Researcher: The target is (4S)-4-hydroxy-5-phosphonooxypentane-2,3-dione isomerase: MHVTLVEINVKEDKVEQFVEVFRANHQGSLLEPGNLRFDVLQDESIPTRFYIYEAYVDEAAVAAHKKTPHYLRCVEELEGLMTGPRKKTTFIGLMP

The starting design is a 90-residue minibinder: GPEEERRRRKRRFRERVREARRSMSPEDLEMFKRRLREVLNSDLSDIEKMQAAKRLLYRYGGFSAKDFAYLVKVGDPKAVIREALSILSQ

The predicted pose of the binder on its target:
């Protein structure tokens, strides 16, 4: 199982747009056969800070995700919303 | 065509469930069935039930992405979970 946590920091006036962008990506991702989890999380104390908690059956499923229309649109639309680059950490899913 | 694809996905799904049933200890099998029933009978939405079932089928059933296509594409996760439970109980 491939697990990732992605930290995204969003411009203060772009929070609502970020949520809409990720609503579409979330909806599409849940319908991918190889997706096991796609949680969009907002920091309780820092409303502009988000985490995306993702899990996939294997590397092929991750590669398939990155070829989807909903992923590609999300990456494109994110470019103007972020204050800096995404921070991605990968994990082995020991007890998911 | 589309109907033939649907039948292939169903056959693959059912066969993977049968293989899982054959390979599990009685204790693991009872836990797997119990957790699937909990998902089925929960107040989760259909899409939440689908995702919970995918994780159980992965963990206990050894499912790959191709094995999940039936569950995802049918659009009725309750019916598919009931189908899996029926097979696990044979």
């Amino acid at each position: 199982m491939h697990v990732t946590l992605v930290e995204i920091n969003v411009k203060e006036d772009k929070v609502e747009q970020f949520v809409e962008v990720f609503r579409a990506n979330h909806q599409g991702s849940l319908l991918e056969p190889g997706n096991l989890r796609f949680d969009v999380l907002q920091d309780e104390s820092i409303p502009t800070r988000f985490y995306i908690y993702e899990a996939y059956v294997d590397e092929a499923a991750v590669a398939a995700h990155k070829k989807t229309p909903h992923y590609l649109r999300c990456v494109e639309e994110l470019e103007g919303l972020m204050t800096g680059p995404r921070k991605k950490t990968t994990f082995i899913g020991l007890m998911p | 065509g589309p109907e033939e694809e649907r039948r292939r996905r169903k056959r693959r799904f059912r066969e993977r469930v049968r293989e899982a049933r054959r390979s599990m200890s009685p204790e693991d099998l009872e836990m797997f069935k119990r957790r699937l029933r909990e998902v089925l009978n929960s107040d989760l939405s259909d899409i939440e039930k689908m995702q919970a079932a995918k994780r159980l089928l992965y963990r206990y059933g050894g499912f790959s992405a191709k094995d999940f296509a039936y569950l995802v594409k049918v659009g009725d996760p309750k019916a598919v979970i009931r189908e899996a439970l029926s097979i696990l109980s044979q």

Where do they meet?

Modeller: Binder helices 3 and 4 cover the target's Leu30 to Arg37, a stretch running from helix through loop to strand, with Met1, Val57 and Pro96 nearby. All structures and binding effects here are computed rather than measured. Each variant is built on and compared with the incumbent, the best design so far.

Researcher: Binder Ala69, in helix 4, grazes target Pro33. Describe the change in predicted affinity from A69V.

Modeller: Predicted affinity rises, and this variant becomes the incumbent. Valine rests against Pro33, its extra methyl groups probably burying more of the nonpolar ring.

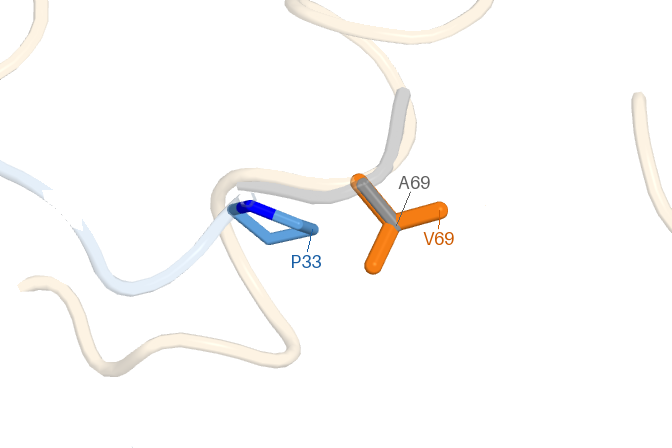
A69V beside target Pro33, with the old side chain gray, the new one orange and the target blue. Throughout, dashed lines are the polar contacts of just the one model drawn; the text counts only contacts that most of the models share.

Researcher: Binder Phe68, next door, lies against target Pro33 and Leu36. What's the verdict on F68R?

Modeller: Unfavourable, with much weaker predicted binding. Arginine hydrogen-bonds to Pro33's backbone but loses the packing, which suggests that a charged group suits this nonpolar patch poorly.

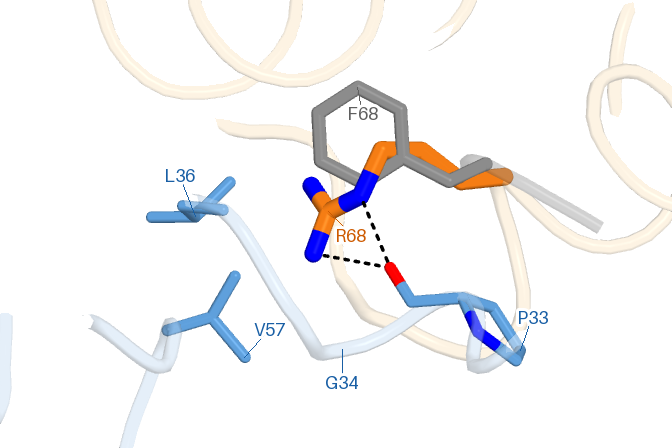
F68R with target Pro33, Gly34, Leu36 and Val57.

Researcher: Binder Gln51, in helix 3, touches target Leu30 and hydrogen-bonds to Asn35. In which direction does Q51R push binding?

Modeller: Downward, as modelled. Arginine gains a salt bridge to target Asp39, but that apparently cannot offset losing the Asn35 bond and binder Arg55's packing.

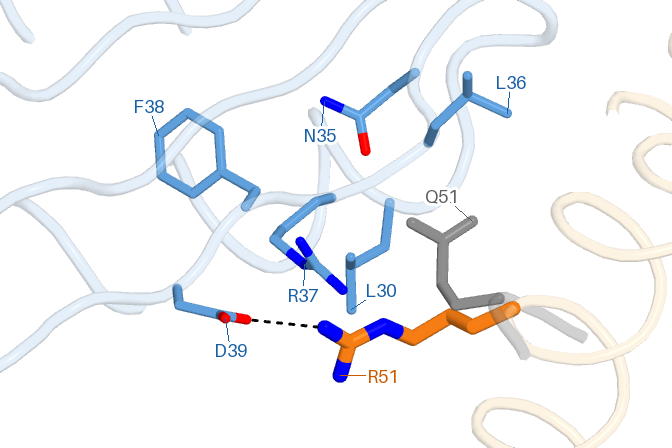
Q51R with target Leu30, Asn35 and Asp39.

Researcher: Binder Ile47, in helix 3, leans on target Leu30. Claim: I47S binds better than the incumbent. Agree or disagree?

Modeller: Disagree; predicted binding is about equal, so isoleucine stays. Serine hardly reaches Leu30, though a new bond from binder Gln51 to target Leu36's backbone may compensate.

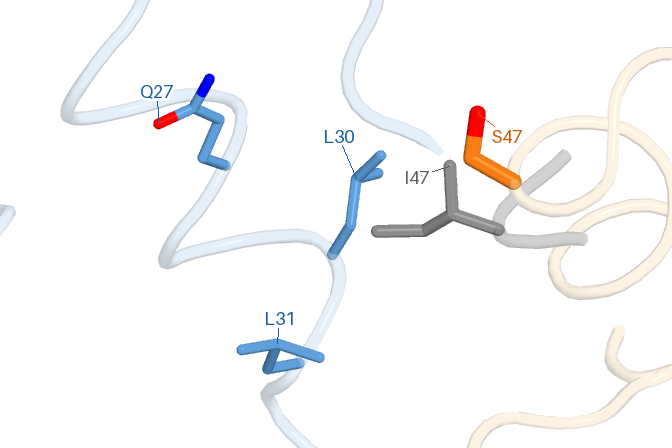
I47S with target Gln27, Leu30 and Leu31.

Researcher: Binder Lys54, in helix 3, hydrogen-bonds to the target backbone at Leu30, Glu32 and Asn35, and touches Pro33. Any binding benefit from K54G?

Modeller: None. It's a large predicted liability, and no reliable bound arrangement emerges. Glycine has no side chain to make those bonds and may also loosen the helix.

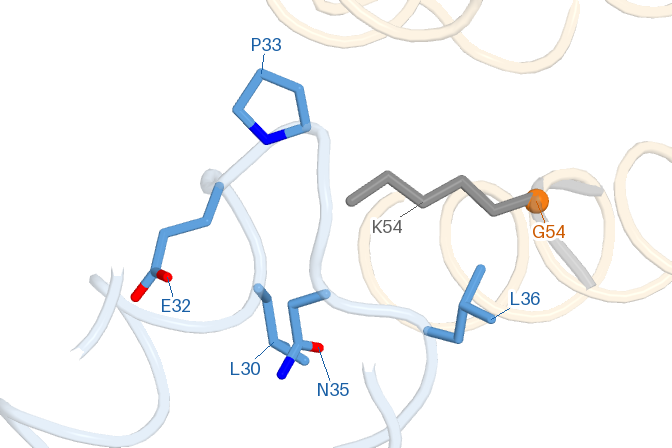
K54G laid onto the earlier design's pose, with target Leu30, Glu32 and Asn35.

Researcher: Binder Val72, in helix 4, contacts target Leu31. I'm worried V72F might wreck binding. Should I be?

Modeller: Yes, binding is predicted to worsen sharply. The binder cannot be placed with confidence, so crowding by the larger ring is only a guess.

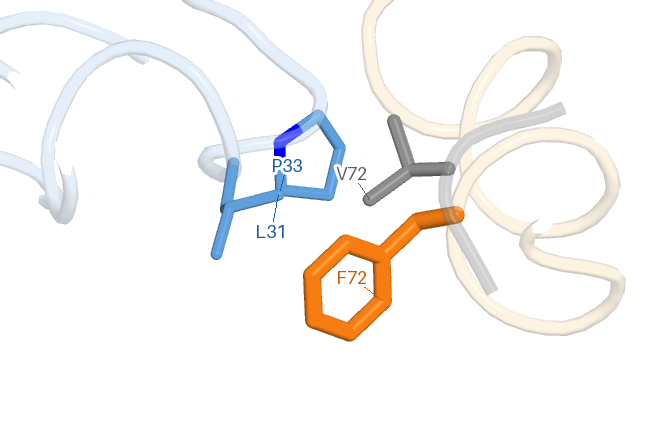
V72F with target Leu31 and Pro33.

Researcher: Binder Ala65, in helix 4, brushes target Pro33, Gly34 and Val57. How does predicted affinity change with A65L?

Modeller: It falls steeply. Leucine packs against Pro33 and Val57, while binder Val72 moves from target Leu31 to Pro33. The added bulk may push the helix out of position.

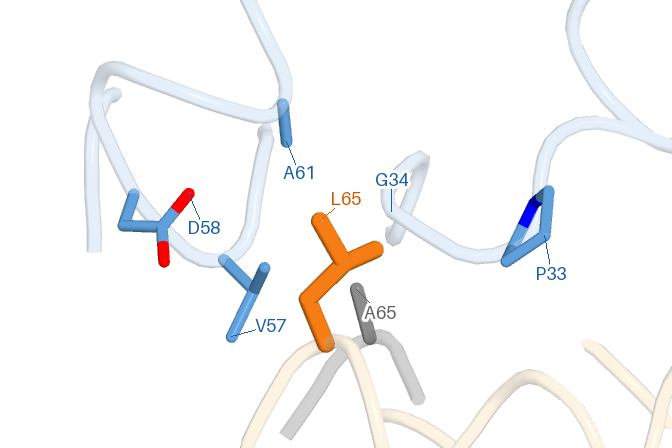
A65L with target Pro33, Gly34 and Val57.

Researcher: Back to binder Lys54 and its bonds to the target backbone. What's the verdict on K54T?

Modeller: Unfavourable, with far weaker predicted binding and no dependable placement. Threonine's hydroxyl probably cannot reach the carbonyls that lysine does.

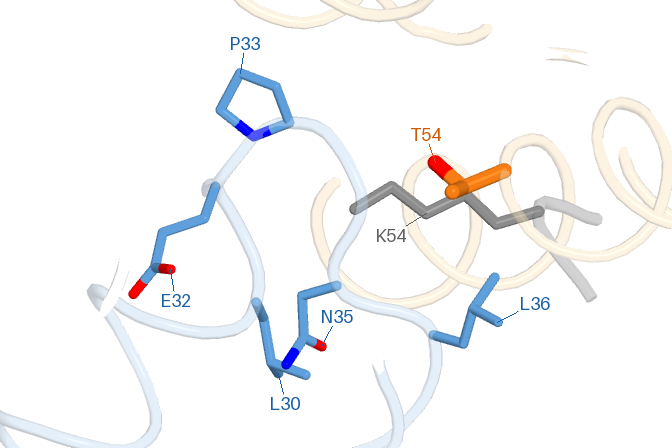
K54T with target Leu30, Glu32 and Asn35.

Researcher: Which way does Q51H push binding, given binder Gln51's bond to target Asn35?

Modeller: Downward, in the prediction. Histidine keeps that bond, adds others to the target backbone at Leu30 and Leu36, and packs more widely. These contacts don't explain the decline.

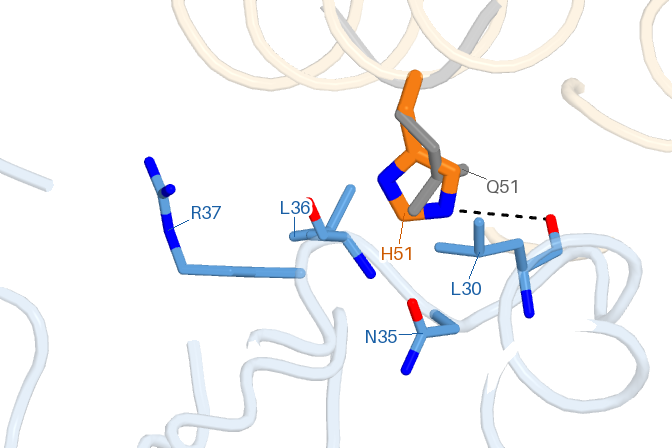
Q51H with target Leu30, Asn35, Leu36 and Arg37.

Researcher: Q51D replaces the same partner of target Asn35. Claim: this variant beats the incumbent. Agree or disagree?

Modeller: Disagree; it's predicted to bind worse. Aspartate still touches target Leu30 but loses the Asn35 bond. Since histidine also falls short, glutamine's particular shape may matter alongside its bonding.

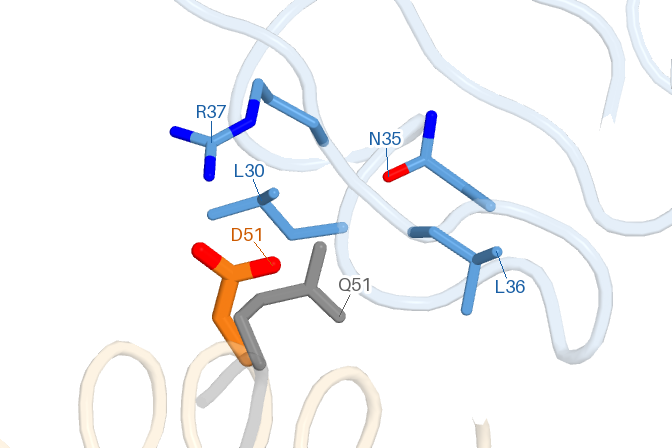
Q51D with target Leu30, Asn35, Leu36 and Arg37.

Researcher: Binder Arg55, in helix 3, bonds to target Leu36's backbone and lies against Leu36 and the likewise positive Arg37. Any benefit from R55Y?

Modeller: None. It's a predicted liability. Tyrosine touches target Met1 instead, and losing the old contacts seems to outweigh any relief from charge repulsion.

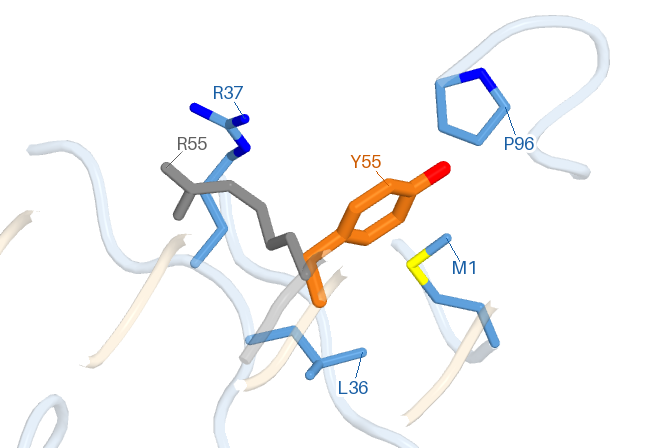
R55Y with target Met1, Leu36, Arg37 and Pro96.

Researcher: V72A shortens binder Val72, which meets target Leu31. Should I worry about binding?

Modeller: Yes, it's expected to weaken. Alanine touches target Pro33 but leaves Leu31. Together with the phenylalanine result, that suggests a medium-sized side chain fits best.

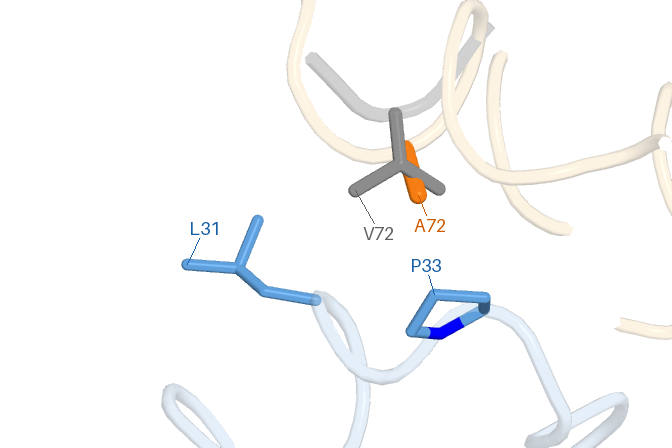
V72A with target Leu31 and Pro33.

Researcher: Binder Phe68 still sits against target Pro33 and Leu36. Describe the change in predicted affinity from F68M.

Modeller: Predicted affinity rises greatly, making A69V+F68M the incumbent. Methionine keeps only the Pro33 contact, so the contacts alone don't explain the gain. Perhaps a flexible, uncharged chain fits more comfortably than a rigid ring or arginine.

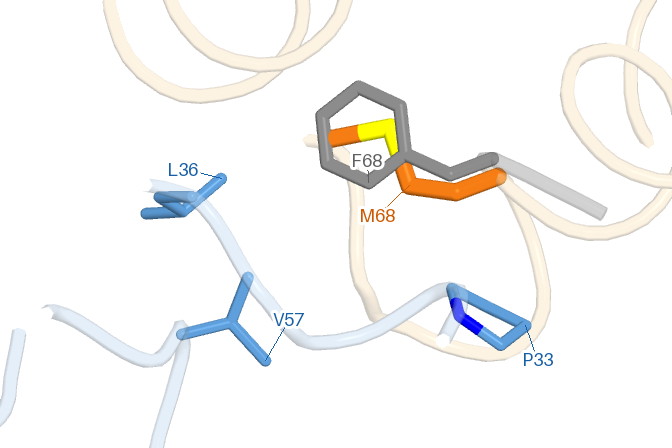
F68M with target Pro33, Leu36 and Val57.

Researcher: Binder Tyr58, in helix 3, covers target Met1, Leu36 and Val57 and bonds to Met1's backbone. In which direction does Y58F push binding?

Modeller: Nowhere much; predicted binding stays put, and tyrosine is retained. Phenylalanine loses the bond but preserves the packing, so the ring appears to matter more than the hydroxyl.

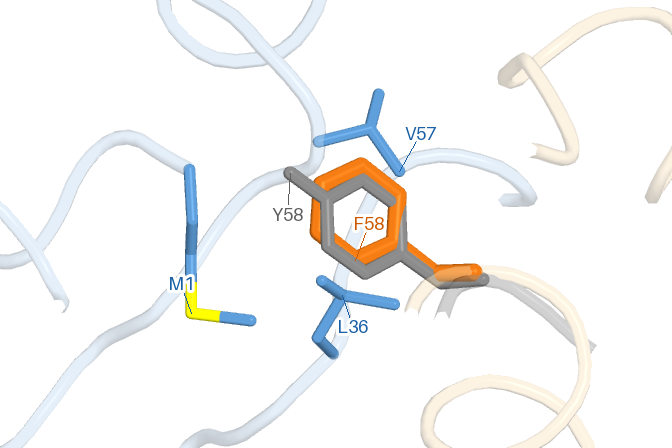
Y58F with target Met1, Leu36 and Val57.

Researcher: Binder Lys54 still bonds to target Leu30, Glu32 and Asn35. Claim: K54M improves on the incumbent. Agree or disagree?

Modeller: Disagree; modelled binding is far worse. Methionine rests on target Pro33 but makes none of those bonds. Length without a hydrogen-bond donor seems insufficient.

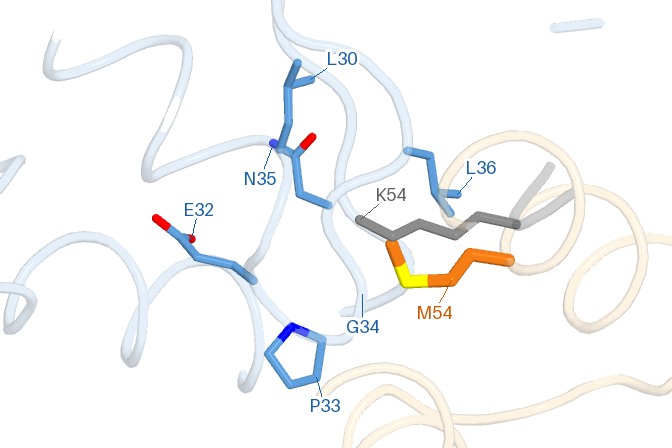
K54M with target Leu30, Glu32, Pro33 and Asn35.

Researcher: Any benefit from K54Q, which puts an amide in place of the group making those backbone bonds?

Modeller: None; the predicted loss is large. Glutamine bonds to the target backbone at Gly34 and Asn35, missing Leu30 and Glu32. This cluster of carbonyls probably prefers lysine's reach and positive charge.

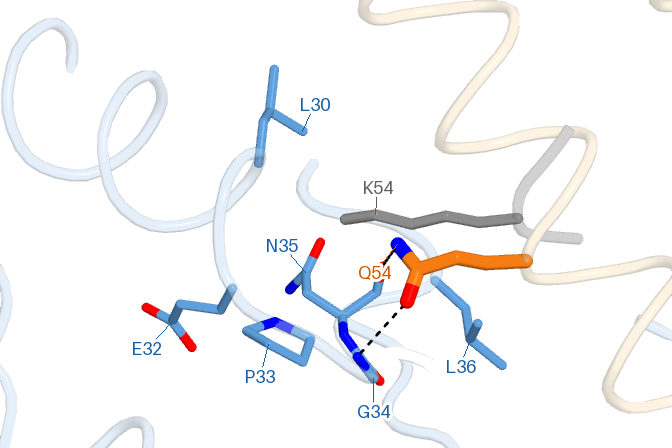
K54Q with target Leu30, Glu32, Gly34 and Asn35.

Researcher: I47F enlarges binder Ile47, which rests on target Leu30. Might it wreck binding?

Modeller: Yes, binding is predicted to worsen greatly. The ring settles on target Leu31 instead. Because serine is tolerated, excess bulk is a likelier cause than the lost Leu30 contact.

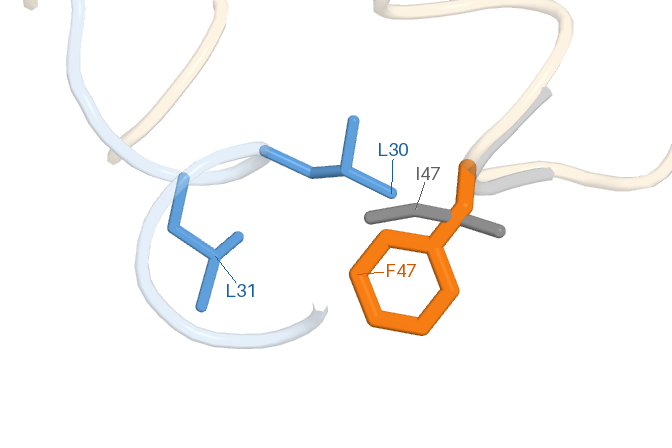
I47F with target Leu30 and Leu31.

Researcher: Binder Phe63, in a loop, only skims target Val57. What happens to predicted affinity with F63N?

Modeller: It falls sharply. Asparagine has no lasting target contact, and binder Met68 and Val69 both leave target Pro33. The phenylalanine may support the binder's own fold, holding helix 4 in place.

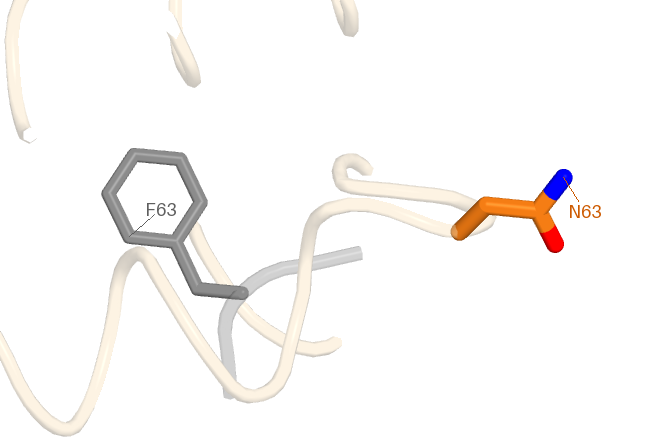
F63N, with the old binder laid onto the new pose and no target residue close enough to draw.

Researcher: Binder Arg6, in helix 1, has no consistent contact with the target. What's the verdict on R6L?

Modeller: Neutral. Predicted binding is essentially unchanged, and arginine stays. Leucine doesn't engage the target either, which probably explains it.

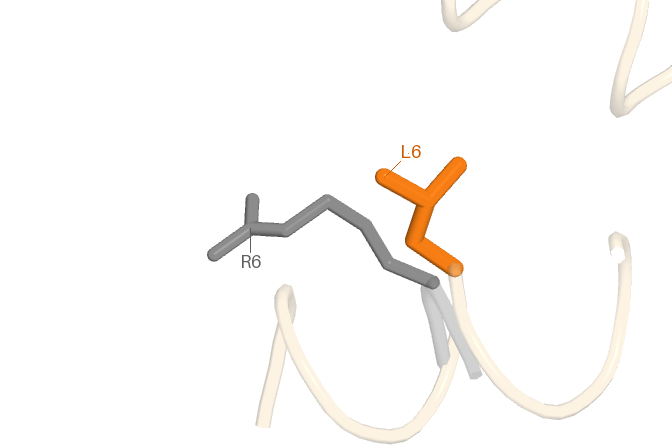
R6L, with no target residue close enough to draw.

Researcher: Which design is best overall?

Modeller: A69V+F68M, with a confidently modelled interface and far better predicted binding than the start: GPEEERRRRKRRFRERVREARRSMSPEDLEMFKRRLREVLNSDLSDIEKMQAAKRLLYRYGGFSAKDMVYLVKVGDPKAVIREALSILSQ

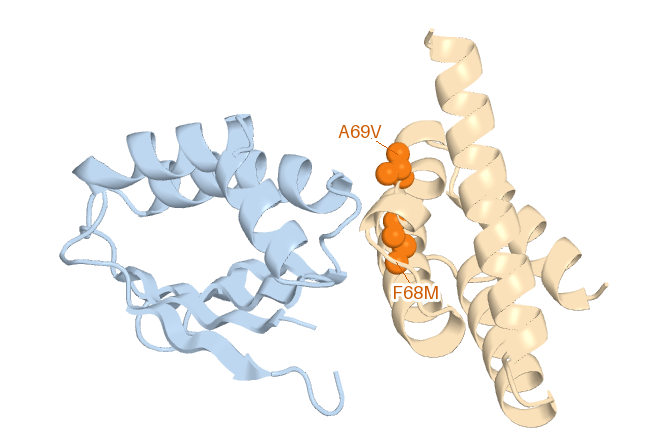
The final complex, with the target pale blue, the binder pale orange and the A69V+F68M side chains as orange spheres.

Researcher: What does this target want from a binder?

Modeller: The predictions favour a polar anchor with closely fitted nonpolar packing beside it. Binder Lys54 supplies the anchor by bonding to the target backbone, and every substitution tried there costs heavily. Binder Gln51 and Arg55 support it through target Asn35 and Leu36, while either tyrosine or phenylalanine at binder position 58 covers target Met1, Leu36 and Val57.

Around target Pro33 and Leu31, the predictions favour the binder's flexible Met68 and medium-sized Val69 and Val72. They also favour keeping binder Phe63, despite its slight contact. In the binder, they argue against bulky replacements at 47, 65 and 72, shrinking 72 to alanine, and arginine at 68.